Editing a nanobody against a rhodanese domain-containing protein

The target was a rhodanese domain-containing protein from Hyphomicrobiales: MNRRAFLLLAATCSLPRHAEAQTPLPSLSVRETHEAVKAGKLVLVDIRTSEEWADTGVPEGAIKLDMTGSAFEVRLAALKLDHPGKPIALICRTGNRTSTLQKKLAGRGWTNLIDVRGGLLGNPKDKGWLAEGLPVTTYP

The binder began as this nanobody, numbered sequentially rather than by an antibody scheme: EVQLVESGGGLVQAGGSLRLFCAASGFTVSKYNMAWLRQAPGKRREWVALIYLDGSPSYADSVKDRFTISRDNAKNTVSLQMNSLKPEDTAIYFCARLYVMEVDLWGQGTQVTVSS

Folding the sequences together gives this model.
């Protein structure tokens, strides 16, 4: 540990990229998500476009809600009203959109939103829904 | 006491406009996300519009480009401008205060009736 790295192992830093403290936001792997959906313990929302749903299918049990739609946040609020107390898990193609969306919505007072790591297709850190062999529903 | 009171409802012909007002007492609207919901006869209550603390709105698809939610912090009110009204917009309209994106305070509602 040196003076520029400060006390935190969080490694490195002196610069704005790592200087900001952030409240940890919850995430789940795709496999954890699938098990929780099967158990009725969370609501899964696929926030991708209809073209993407057609390309891969949609995670089994997921509600389709394109985040680019102008009514996205109103429809997400309706889901919270219909499922009081249940977490809503958000899944996208690779995890990037849902990680960004979760942070934005937390800043606007949303709680109990979960980022699904890896999305449908995965990324270098996390396997996706398809690579884990998890079931999809065809779209349309 | 803490309450929301809606006004401005009434009967209007299709294609017309109305402006609804929601007056808050006992709290400051600028400290909460606020919303309008509506309930048509025989239907479940549905979201119409919401407005965040930062002033950003979101609308149901059925009212997009026709309705505008706004907040007047000086008057401690939220309003809903409703243009190009359709018979399908006939409902009781409720103002709502949101806490963690759940409704924690409802108004009593104001009737809007759109005749064809």
């Amino acid at each position: 540990m040196n003076r520029r790295a400060f006390l935190l192992l969080a490694a490195t830093c002196s610069l704005p990229r790592h200087a900001e403290a952030q409240t940890p936001l919850p995430s789940l792997s795709v496999r954890e998500t699938h098990e929780a959906v099967k158990a009725g313990k969370l609501v899964l929302v696929d926030i991708r476009t209809s073209e993407e749903w057609a390309d891969t299918g949609v995670p089994e049990g997921a509600i389709k809600l394109d985040m680019t739609g102008s009514a996205f946040e109103v429809r997400l609020a309706a889901l919270k009203l219909d499922h009081p107390g249940k977490p809503i898990a958000l899944i996208c193609r690779t995890g990037n959109r849902t990680s960004t969306l979760q942070k934005k919505l937390a800043g606007r007072g949303w709680t109990n939103l979960i980022d699904v790591r890896g999305g449908l297709l995965g990324n270098p850190k996390d396997k996706g829904w398809l690579a884990e062999g998890l079931p999809v529903t065809t779209y349309p | 006491e803490v309450q929301l009171v809606e006004s401005g409802g009434g009967l209007v012909q299709a294609g017309g406009s109305l402006r609804l007002f929601c007056a808050a007492s006992g709290f400051t609207v600028s400290k909460y996300n606020m919303a309008w919901l509506r309930q048509a006869p025989g239907k479940r209550r549905e979201w119409v519009a919401l407005i965040y603390l930062d002033g950003s709105p979101s609308y149901a698809d059925s009212v997009k480009d026709r309705f505008t939610i706004s907040r007047d912090n000086a008057k401690n009110t939220v309003s809903l401008q409703m243009n190009s009204l359709k018979p399908e917009d006939t409902a009781i309209y409720f103002c709502a205060r949101l806490y963690v994106m759940e409704v924690d305070l409802w108004g009593q509602g104001t009737q809007v009736t759109v005749s064809s």

Every structure and outcome here was a computed prediction, and none was tested by experiment.

1. We began with the binder edits S56H and M101N, which were predicted to destabilize the complex severely. In the starting design, S56 in CDR2 hydrogen-bonded to the target's R108, while M101 in CDR3 lay against the target's K80 and W110. The variant had no reliable pose, so we could not read its contacts. Trading a greasy methionine for a short, polar asparagine may have hurt, but the histidine could also have contributed. We kept the starting design.

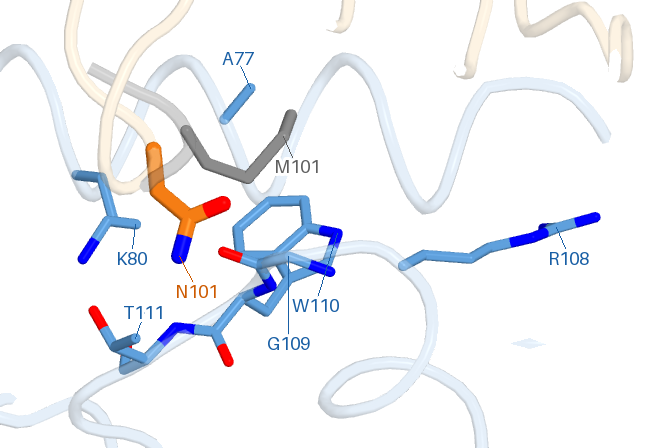
M101N near target K80, R108 and W110, with the variant laid onto the earlier pose; in the close-ups, old side chains are gray, new ones orange and target residues blue. Each close-up shows one of several predicted models, with close polar atoms joined by dashes; the text counts only contacts that most of the models share.

2. Next came L50Y and S58K, both in CDR2, and the result was a large predicted loss. L50 had rested on V74 in a target helix, and S58 had hydrogen-bonded to the backbone of target S70 and V74. The variant could not be placed with confidence. Perhaps the bigger side chains crowded this close approach to the helix, though we could not separate their effects. Both edits were dropped.

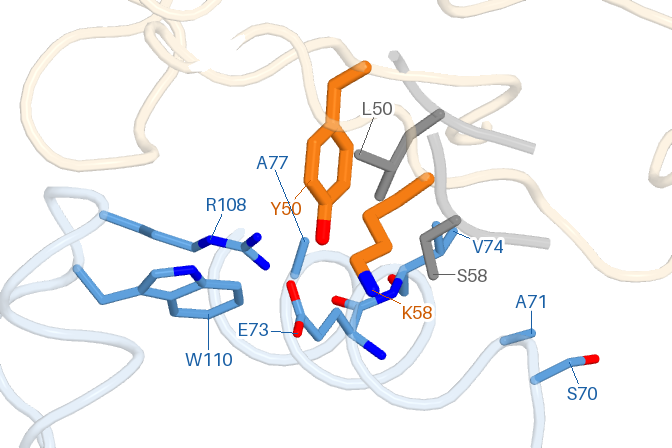
L50Y and S58K beside target S70, E73 and V74.

3. The single edit V100A, in CDR3, was predicted to be helpful. Alanine touched the target's loop residue T111, just as valine had. What changed was nearby, where the binder's E102 now leaned on target K80. The smaller side chain may have let CDR3 settle differently, although the contact at position 100 did not itself explain the gain. This became the best design so far.

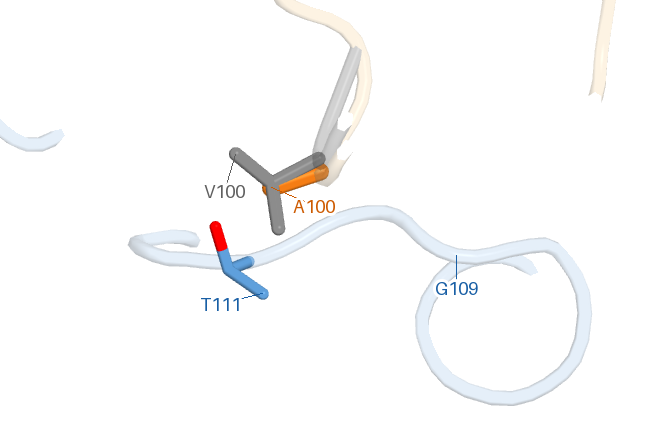
V100A next to target G109 and T111.

4. We then tried Y52E with D54S in CDR2, a pair predicted to be very harmful. Look at what the old residues did. Y52 hydrogen-bonded to target E73 and W110 and packed against E73 and R108, while D54 formed a salt bridge with R108. The edits removed both the ring and that aspartate, and put a negative charge where it might repel E73. Any of these could have mattered, but the pose was too uncertain to tell us. Neither edit was kept.

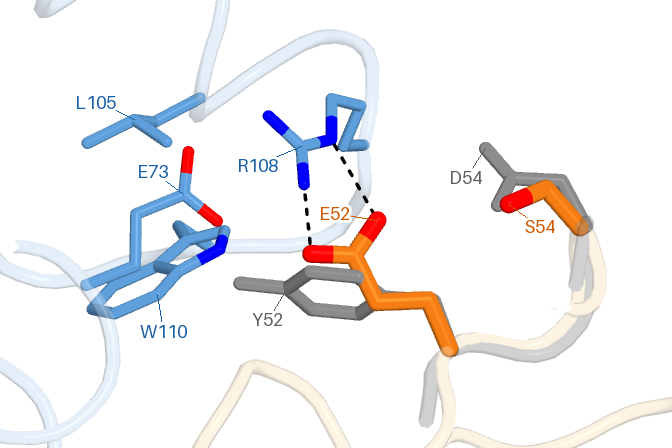
Y52E and D54S among target E73, L105, R108 and W110.

5. With S56Y and S58H, the predicted stability hardly moved. Y56 lay against target R108 in place of serine's hydrogen bond. H58 gave up the hydrogen bond to the target's V74 backbone, instead bonding to and packing against E73, and the binder's L50 lost touch with V74. The new contacts seem to have roughly paid for the old ones, and the best design so far stayed as it was.

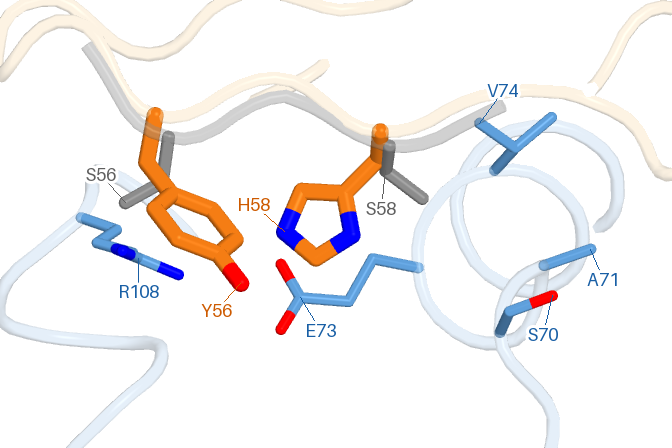
S56Y and S58H with target E73, V74 and R108.

6. At the same positions, S56G and S58N were predicted to stabilize the complex. G56 only grazed target R108, so serine's hydrogen bond was gone. N58, however, hydrogen-bonded to the target backbone at S70, E73 and V74, and nestled against A71, E73 and V74. An amide can both donate and accept hydrogen bonds, which suits exposed backbone where a loop meets a helix. That made asparagine a plausible source of the gain, though it was never tested alone. We carried both edits forward.

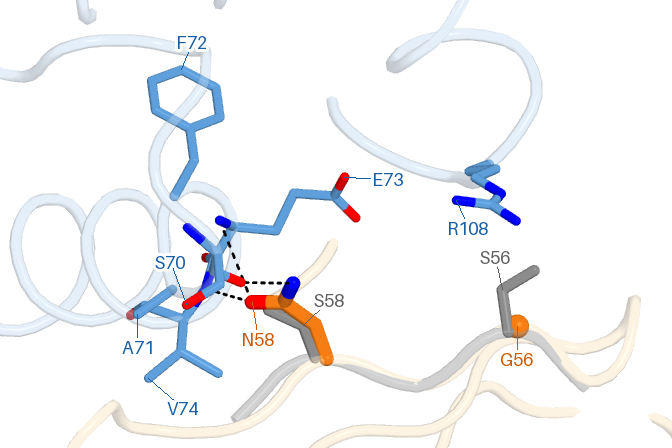
S56G and S58N alongside target S70, A71, E73, V74 and R108.

7. Back in CDR3, E102L with V103P gave a predicted gain. E102 had packed against target K80 and formed a salt bridge with it. Leucine gave up the charge pair but lay against both K80 and L81. Proline also reached L81, whereas V103 had made no lasting contact, and the binder's framework residue W47 joined them there. Burying this exposed leucine on the target helix was probably worth more than the salt bridge, and proline may also have stiffened the loop. The pair went into the best design so far.

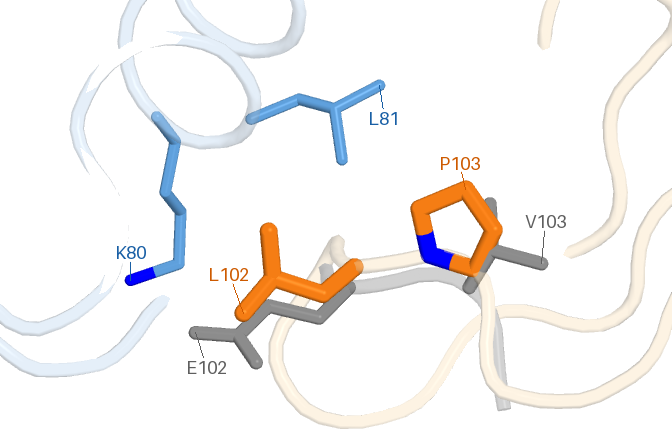
E102L and V103P facing target K80 and L81.

8. D54E and L102W together produced a large predicted loss. Glutamate kept the charge of D54, yet the salt bridge to target R108 vanished, leaving only a glancing contact. W102 still covered target K80 and L81 and extended to P84. So neither keeping a charge nor touching more target ensured a good outcome. The longer acid may have been misaligned, or the tryptophan too bulky, and we discarded both.

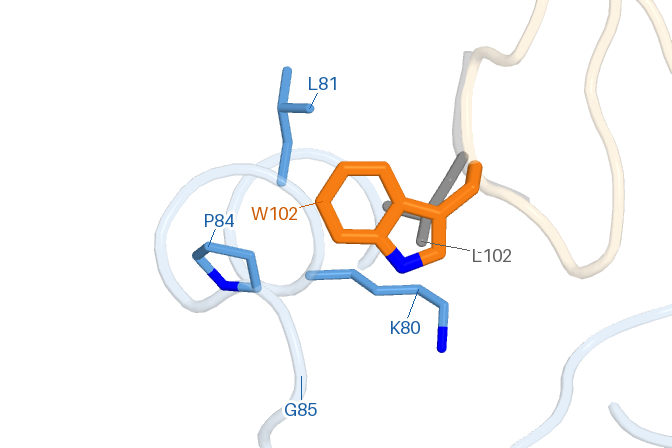
L102W with target K80, L81 and P84.

9. The pair N33T and L102F was predicted to be harmful. N33, in CDR1, had hydrogen-bonded to the backbone of target R108, which the shorter threonine scarcely reached. F102 contacted the same target residues as leucine, K80 and L81. The missing hydrogen bond was the visible difference, but a poorer fit of the ring remained possible. We stayed with N33 and L102.

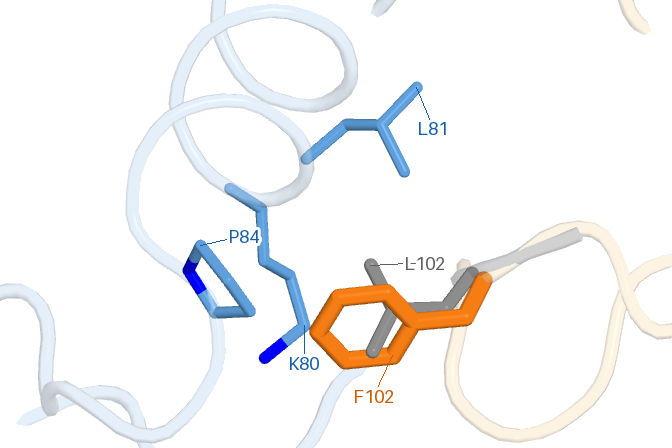
L102F near target K80, L81 and P84.

10. K31N and A100Q were predicted to be harmless, with no real benefit. Position 31, in CDR1, had no persistent contact with the target as either residue. Q100 stayed against target T111 and added a hydrogen bond to it. That bond may simply have replaced one to water, which would bring little net gain. The edits were not carried forward.

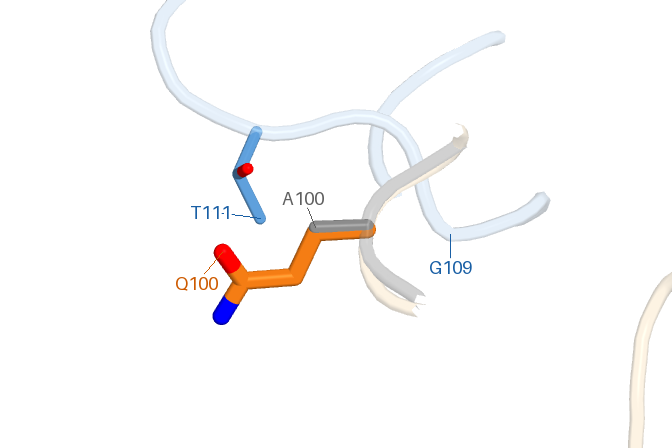
A100Q beside target G109 and T111.

11. Y59F, in CDR2, left the predicted stability essentially unchanged. Tyrosine and phenylalanine both merely brushed target S70, A71 and V74. The hydroxyl therefore appeared to do little for this interface, and the best design so far kept its tyrosine.

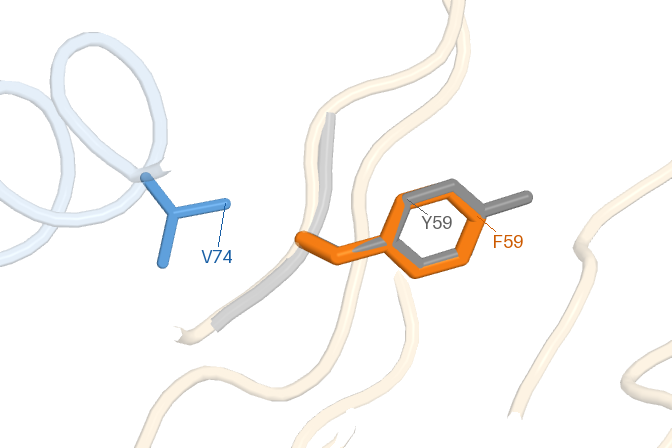
Y59F near target V74.

12. On its own, M101Q was predicted to destabilize the complex strongly. Glutamine sat against target K80 and W110, as methionine had, so the contacts alone did not explain the result. Chemistry suggested a reason: a tryptophan ring and a lysine's hydrocarbon stem suit a nonpolar partner, while an amide there may lose its water without finding good replacements. This isolated edit showed how sensitive the position was in the predictions, and M101 stayed.

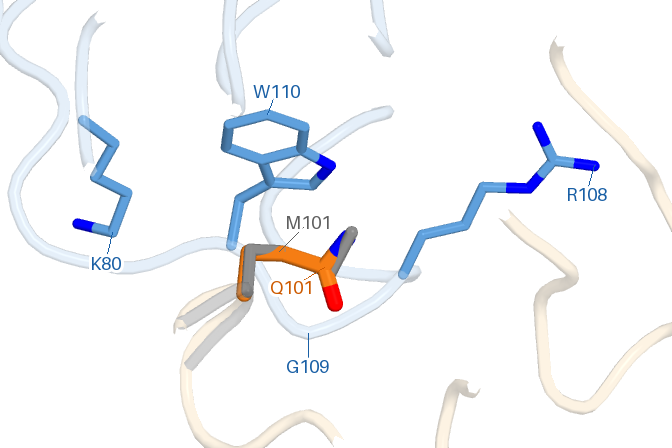
M101Q with target K80, R108, G109 and W110.

13. Combining Y59I with M101Y brought a steep predicted loss. No dependable pose emerged to compare with Y59's light touch on target S70, A71 and V74, or M101's packing on K80 and W110. A rigid tyrosine may not have fitted where flexible methionine did, but isoleucine could also have disturbed CDR2. We set both edits aside.

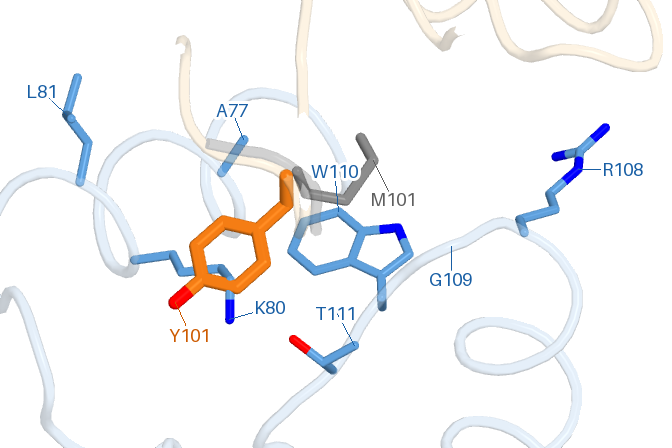
M101Y near target K80, L81 and W110, with the variant laid onto the earlier pose.

14. Y59Q with L102E was predicted to be highly harmful. Q59 skimmed the same target residues as tyrosine. E102 restored the salt bridge to target K80 but no longer touched L81, and the binder's framework residue D61 lost its hydrogen bond to target S70. This fitted the idea from trial 7 that covering L81 mattered more than pairing charges, although removing the ring at 59 may have contributed too. Neither edit was retained.

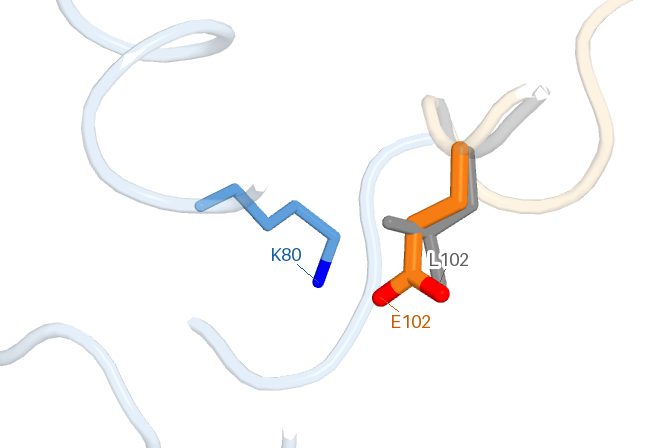
L102E at target K80, with the old binder laid onto the new pose.

15. G56A and A100I came out neutral in the prediction. A56, like glycine, made only a faint contact with target R108, and I100 rested on target T111 as alanine had. Because isoleucine was tolerated here, a simple need for small size could not explain the earlier gain from V100A. We kept G56 and A100.

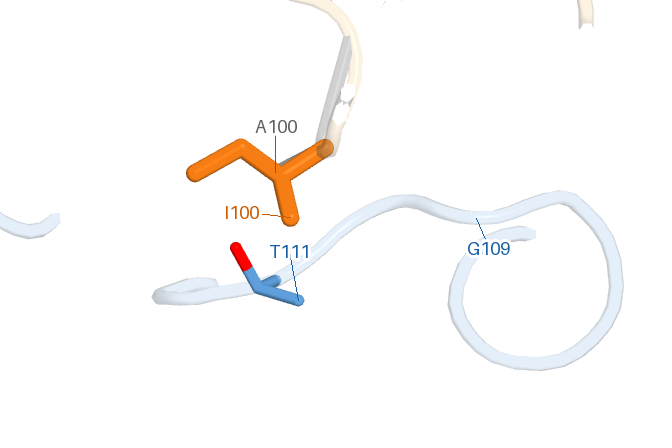
A100I next to target G109 and T111.

The overall best was the design from trial 7, carrying S56G, S58N, V100A, E102L and V103P. It was predicted to form a much more stable complex than the starting nanobody, with a confidently modelled interface.

Its sequence was: EVQLVESGGGLVQAGGSLRLFCAASGFTVSKYNMAWLRQAPGKRREWVALIYLDGGPNYADSVKDRFTISRDNAKNTVSLQMNSLKPEDTAIYFCARLYAMLPDLWGQGTQVTVSS

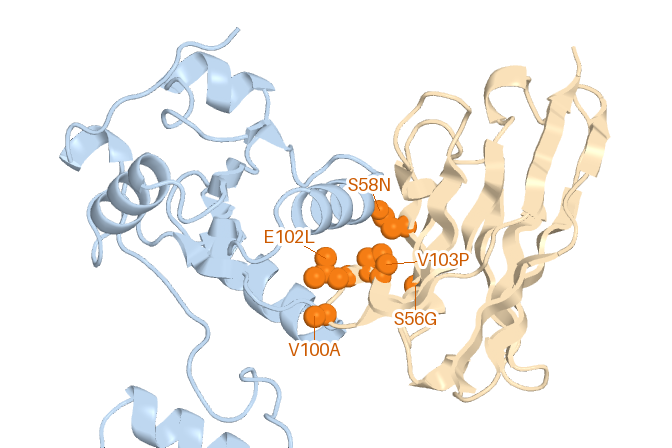
The whole final complex, with the target pale blue, the binder pale orange and side chains that differ from the start shown as orange spheres.

So what did this target want from a binder? The predictions favored nonpolar cover along its helix from V74 to L81, supplied by the binder's W47, L50, L102 and P103. They also favored a flexible, nonpolar methionine at binder position 101, against target K80 and W110.

Around that patch, the favored design used closely fitted polar groups. Its N58 met the target backbone at S70, E73 and V74, with framework D61 and K64 also contacting S70. Y52 linked target E73, R108 and W110, D54 paired with the charge of R108, and N33 bonded to that residue's backbone. Binder positions 56 and 100 accepted varied side chains, and 59 accepted either tyrosine or phenylalanine.

The clearest thing to avoid was a polar amide in place of M101. On the weaker evidence of paired edits, the predictions also argued against an acid or an aromatic ring at 102, bulky replacements at 50 and 58 together, losing the ring at 59, and disturbing N33, Y52 or D54.